Client: What is the target, and where does the binder sit?

Consultant: It is a bacterial cytidyltransferase-like domain-containing protein, or possibly one domain of it. The site combines a largely hydrophobic patch on strands and a loop with a rim of charged side chains.

Client: These are the starting sequences.

Target: MRIGIVSGYFNPIHTGHLDYIEGAKEKCDLLYVIVNNDDQVMYKGSTRFMDEDSRVRIVGALRCVDQSILSIDDNPTVVKTIAHIHERHMNDPFVESFTFMNGGDRGDGNTPEANFCQKNNINLLYNVGGCKTESSSTILEKVKND

Binder, a 64-residue minibinder: MRRPLTPEERERVRAQFAAIGAEFRSTPGGGRDLWRVYERARELIRAVPPEDIDPAELRRQFRR

Predicted structure:
Amino acid sequence: MRIGIVSGYFNPIHTGHLDYIEGAKEKCDLLYVIVNNDDQVMYKGSTRFMDEDSRVRIVGALRCVDQSILSIDDNPTVVKTIAHIHERHMNDPFVESFTFMNGGDRGDGNTPEANFCQKNNINLLYNVGGCKTESSSTILEKVKND
Amino acid sequence: MRRPLTPEERERVRAQFAAIGAEFRSTPGGGRDLWRVYERARELIRAVPPEDIDPAELRRQFRR
Repeated sequence: MRIGIVSGYFNPIHTGHLDYIEGAKEKCDLLYVIVNNDDQVMYKGSTRFMDEDSRVRIVGALRCVDQSILSIDDNPTVVKTIAHIHERHMNDPFVESFTFMNGGDRGDGNTPEANFCQKNNINLLYNVGGCKTESSSTILEKVKND
Repeated sequence: MRRPLTPEERERVRAQFAAIGAEFRSTPGGGRDLWRVYERARELIRAVPPEDIDPAELRRQFRR
């Protein structure tokens, strides 16, 4: 079994997120989606569109999502949450591999997540889901200007 | 320490994993359906001595 891990704020969720999640599901057998918590939204300086419980529930209802979990991190990374998923499943005899997957607009191995994955034999993929056609910040700006 | 499984008990366990593996491969993703199949497989693992587990075969069974 190949475990896939993706993350995002989903504040709000949009079709670019669906492309990312659907593309990620094609690369694994069981897909985890980490949802950034409300403190991380505020830390980023974003306006909270929906609370963390609503965002986790909405993501968990998506057809391609096998598990939606709230980030346990207290900083603007998901390193602790990736570690939690890895520790939960790494000794299961069914589990062949872990892959942390990034969307099309994220950088290379300069992130704390990428460094953690490299040290723990978690595969890294980039550009999952193709080109971004929508943005949460663009949606929020449209709402604010109306 | 658990006693070794008999040949009949080993074949039953292999059949159980094959059945859960087939369910895992045929279950649509999303919601909790695939997750529940996986959790049932973990419960079966806990009931089987580690020496009677074939990790390579299980990885094949749980590949979609």

How are mutations judged?

Consultant: All structures and effects on binding come from a computer model's assessment of the interface, not from measurement. Each trial is compared with the parent, the best design so far. Mutations are always in the binder.

Client: What do Y38I, R42E and R64Y do together?

Consultant: The predicted effect is strongly negative, and the model cannot place the variant reliably. In the parent, Y38 on helix 2 lies against target M1, L30, H89 and F94 and hydrogen-bonds to H89 and D92. Isoleucine cannot make those side-chain bonds, and glutamate would turn R42's salt bridge with target D92 into repulsion. R64Y also alters a contact with target D29, so blame cannot be assigned.

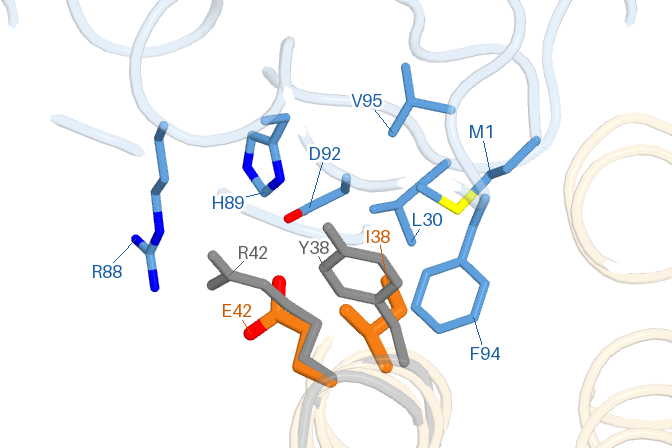
R42E and Y38I are overlaid on the parent's pose near target H89, D92 and F94, with old side chains gray, new ones orange and target residues blue. Only one of the repeated predictions is pictured each time, with dashes for its possible hydrogen bonds; the description keeps to bonds found in a majority of the models.

Client: What about R60A?

Consultant: It comes out ahead in the prediction and becomes the parent. Neither side chain at this helix 3 position steadily touches the target, so contacts do not explain the gain.

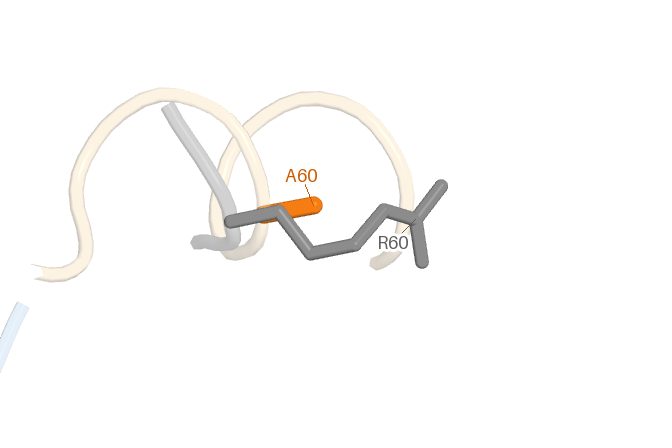
R60A is shown, with no target residue near enough to draw.

Client: And F24Y, W35M and F62L?

Consultant: That variant is far inferior by the score, with no dependable pose. The parent's W35 spans target L30, Y32, Q67, R88 and H89, while F24 and F62 both meet target M1. Shrinking two aromatics and adding a hydroxyl to the third probably spoils this packing.

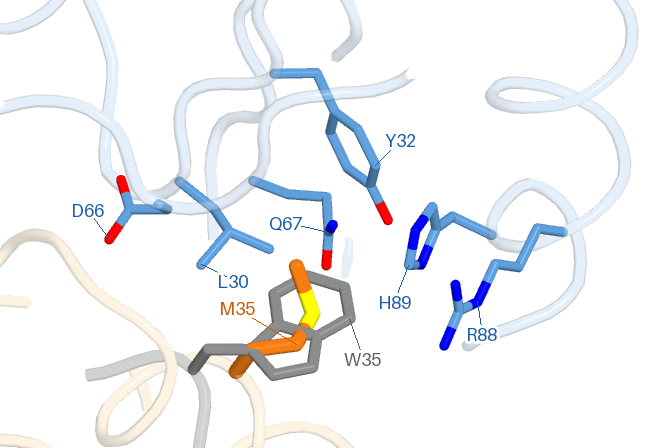
W35M is shown with target L30, Y32, Q67, R88 and H89.

Client: How do R32K, I45V and F62T fare?

Consultant: The predicted effect is neutral, and the parent stays. In the binder's loop, K32 hydrogen-bonds to the backbone of target G60, L62 and V65, where arginine only grazed Q67. V45 keeps isoleucine's contacts with target P93 and F94, but T62 largely gives up M1 and F94. Gains and losses may cancel.

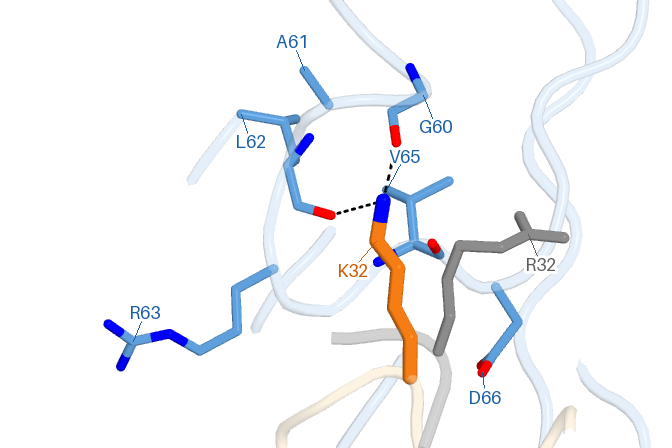
R32K is shown near target G60, L62 and V65, with the old binder overlaid on the new pose.

Client: What happens with L34Y, Y38E and R59Y?

Consultant: They come out far behind in the prediction, without a trustworthy placement. Glutamate would put a negative charge beside target D92 in place of Y38's ring. L34's packing on target L30 and R59's hydrogen bond to the target P93 backbone are also at stake, so the causes cannot be separated.

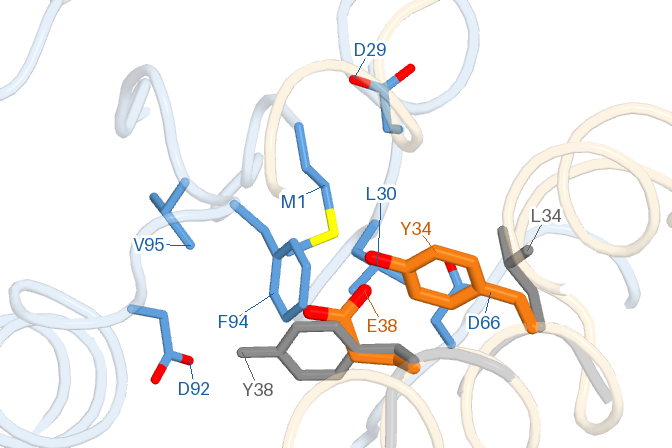
Y38E and L34Y are overlaid on the parent's pose near target L30, D92 and F94.

Client: What does G30H do?

Consultant: Its predicted effect is positive, and it is carried forward. Glycine made backbone hydrogen bonds with target R63 and D66, whereas histidine rests against that R63. Its loop neighbors gain bonds: binder G29 to target K25, G31 to R63, and R32 to G60. Binder R59 and R64 each lose a hydrogen bond, but the loop seems better seated.

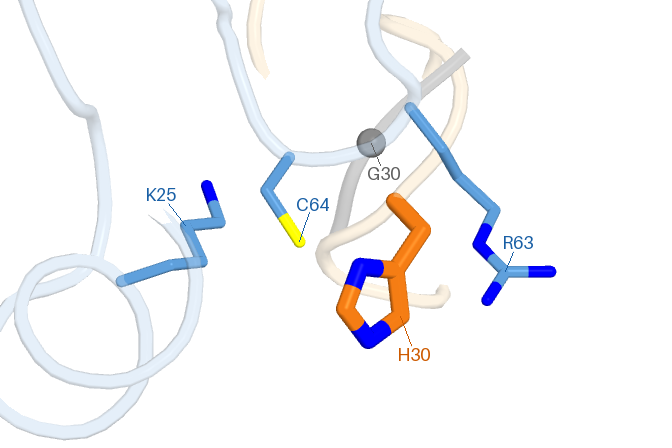
G30H is shown with target K25, R63 and C64, the old binder overlaid on the new pose.

Client: And A41L?

Consultant: By the score it is much inferior. Both side chains touch target F94 from helix 2, but with leucine, binder F17 loses F94, H30 leaves target R63, and G29 loses its bond to target K25. Despite some new contacts elsewhere, the extra bulk probably crowds F94 and shifts the binder.

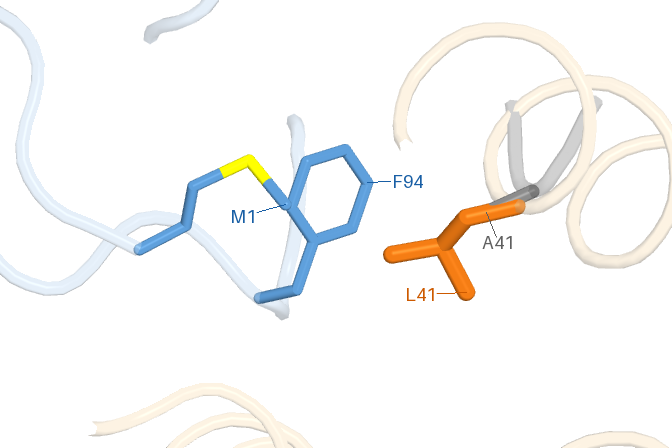
A41L is shown with target M1 and F94.

Client: What about E9Q, F24Y and F62L?

Consultant: The prediction puts them far behind, and the pose is uncertain. E9 has no steady target contact, while F24 touches target M1 and F62 touches F94. F24Y and F62L have now appeared together in two large losses. Since F62T was tolerated in another combination, suspicion leans toward F24Y, without proof.

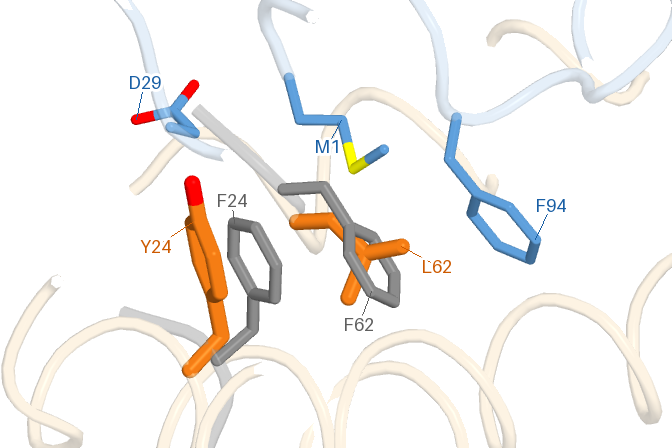
F62L and F24Y are overlaid on the parent's pose near target M1, D29 and F94.

Client: How about F17L, R32N and R42A?

Consultant: The predicted effect is negative. L17 on helix 1 loses phenylalanine's contact with target F94, and N32 lacks arginine's bond to the target G60 backbone. A42 gives up a salt bridge with target D92 and a bond to the R88 backbone. The shorter side chains plausibly cannot reach their partners.

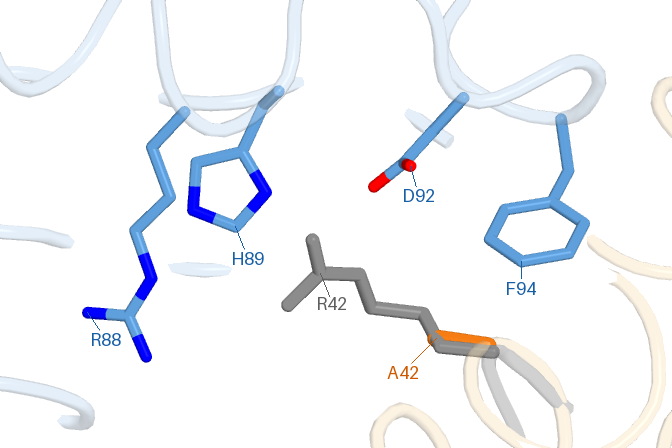
R42A is shown with target R88, H89, D92 and F94.

Client: And F17L with G29A and E39M?

Consultant: This variant is superior by the score and becomes the parent. Here L17 does touch target F94, and A29 keeps glycine's backbone bond to target K25. M39 brushes target R88, where glutamate had no steady contact in the parent. Such small differences do not explain the gain, but F17L alone seems unlikely to account for the previous loss.

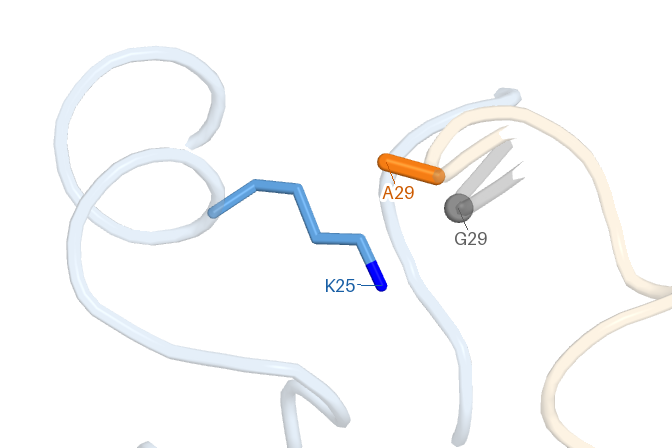
G29A is shown with target K25.

Client: What do A29Y, R32Y and R42Y give?

Consultant: A large negative effect is predicted, with no settled pose. The parent's R32 bonds to the backbone of target G60 and A61, R42 pairs with target D92, and A29 sits against target K25. Three rigid rings may fit poorly where a small residue and two flexible, charged ones stood.

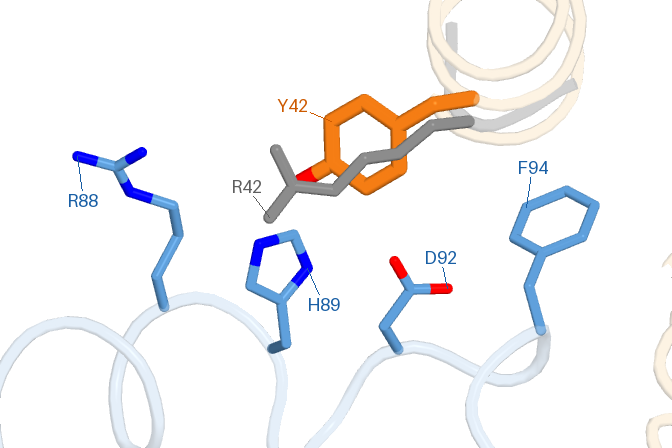
R42Y is shown with target R88, H89, D92 and F94.

Client: What about G31Q, R32Q and R42W?

Consultant: They fall well behind in the prediction. Q31 touches target R63 but loses glycine's backbone bond to it, while Q32 still bonds to the target backbone around G60. W42 trades the salt bridge with target D92 for packing on P93 and F94, and binder L17 and L34 lose their contacts. Crowding around F94 or a disturbed loop could be responsible.

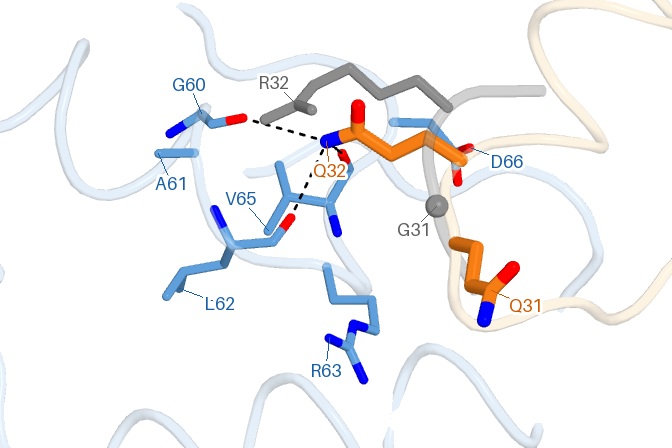
R32Q and G31Q are shown with target G60, L62, R63 and V65.

Client: And V13T, V37I and A47N?

Consultant: They come out ahead in the prediction, and all are kept. None of these positions steadily touches the target, before or after. Elsewhere, binder R32 gains bonds to the backbone of target L62 and V65, while L34 loses target L30 and R42 loses its bond to target R88. The benefit is presumably indirect.

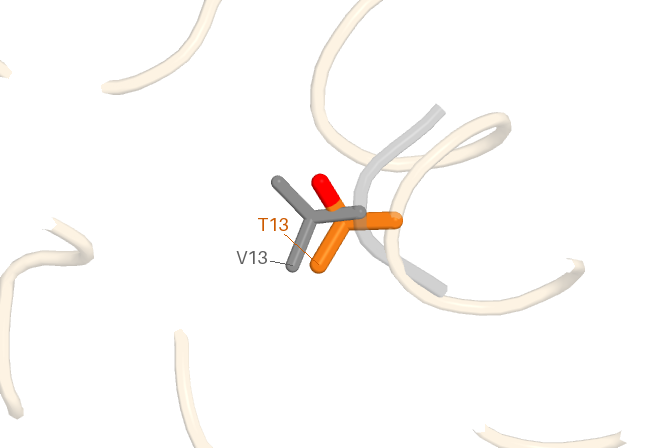
V13T is shown, with no target residue close enough to appear.

Client: What does A29S do?

Consultant: It is about level by the score, so the parent stands. In this parent, A29 only skims target K25. S29 makes a backbone hydrogen bond to it, which apparently adds little.

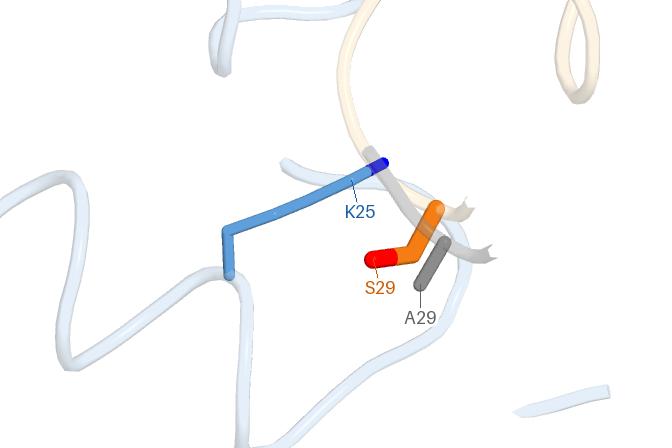
A29S is shown beside target K25.

Client: How do F24I, I45A and I53P fare?

Consultant: Their predicted effect is sharply negative. I24 keeps target M1 but loses D29, A45 keeps F94 but loses P93, and P53 loses P93 too. Binder L17 also leaves target F94. Thinner hydrophobic cover over P93 and F94 is a likely contributor.

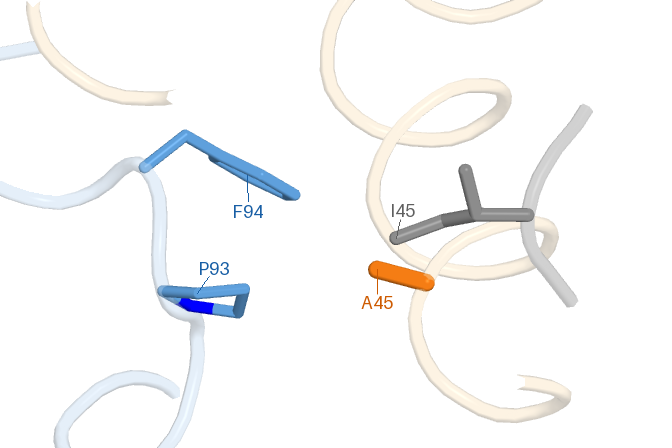
I45A is shown with target P93 and F94.

Client: And F24I, G31E and I53V?

Consultant: The combination is markedly inferior by the score, and the model cannot position it with confidence. It removes F24's ring from target M1 and D29, shortens I53 beside target P93, and puts an acid near target D66 in place of a flexible glycine. Any of these could matter.

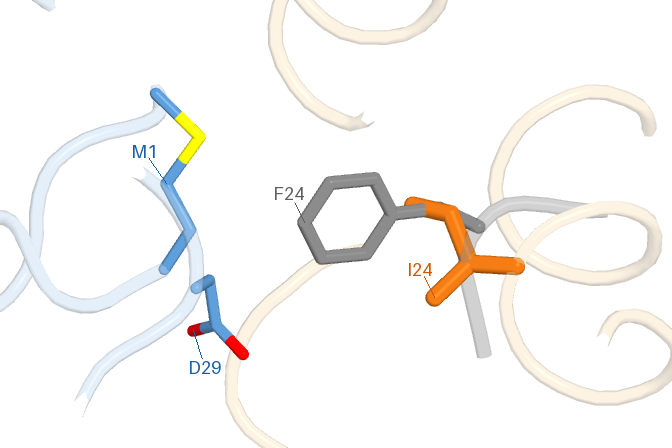
F24I is overlaid on the parent's pose near target M1 and D29.

Client: What about Y38W?

Consultant: It comes out far behind in the prediction. Tryptophan still packs on target M1, L30, H89 and F94, but loses tyrosine's hydrogen bonds to H89 and D92, and a few contacts elsewhere go too. This single mutation suggests that the position needs tyrosine's hydroxyl and size, since a larger aromatic cannot substitute.

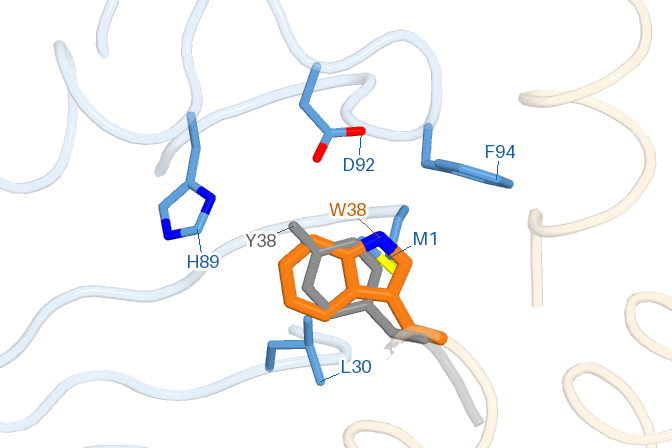
Y38W is shown with target M1, L30, H89, D92 and F94.

Client: Which design is best overall?

Consultant: The one carrying V13T, F17L, G29A, G30H, V37I, E39M, A47N and R60A. It is far superior to the start by the score, with a confidently predicted interface.

Its sequence: MRRPLTPEERERTRAQLAAIGAEFRSTPAHGRDLWRIYMRARELIRNVPPEDIDPAELRAQFRR

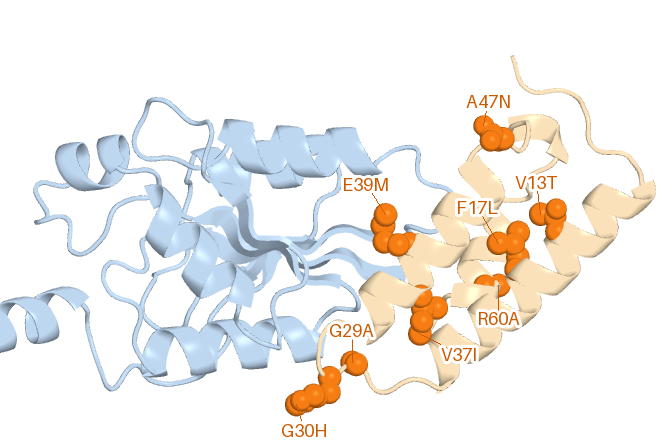
The final complex has the target in pale blue, the binder in pale orange and the changed side chains as orange spheres.

Client: So what does this target want from a binder?

Consultant: The predictions favor a snug hydrophobic cover over target P93 and F94, supplied by binder L17, A41, I45, I53, P55, L58 and F62, with position 41 kept small. They favor tyrosine at 38, bonded to target H89 and D92. Binder F24 against target M1 and W35 over target L30 and Y32 look worth keeping, though neither is tested alone.

At the rim, they favor histidine at 30 against target R63, glycine at 31, and a long hydrogen-bond donor at 32 reaching the backbone of target G60, L62 and V65. Binder R63 and R64 form salt bridges with target E96 and D29. Every variant replacing R42 falls behind, although always with other mutations, and the final design lacks its salt bridge with target D92.

The predictions discourage extra bulk at 38 or 41 and, less certainly, acids facing target D92 or stripping side chains away from target P93. Positions away from the interface are also worth varying, since predicted gains arise there without direct contact.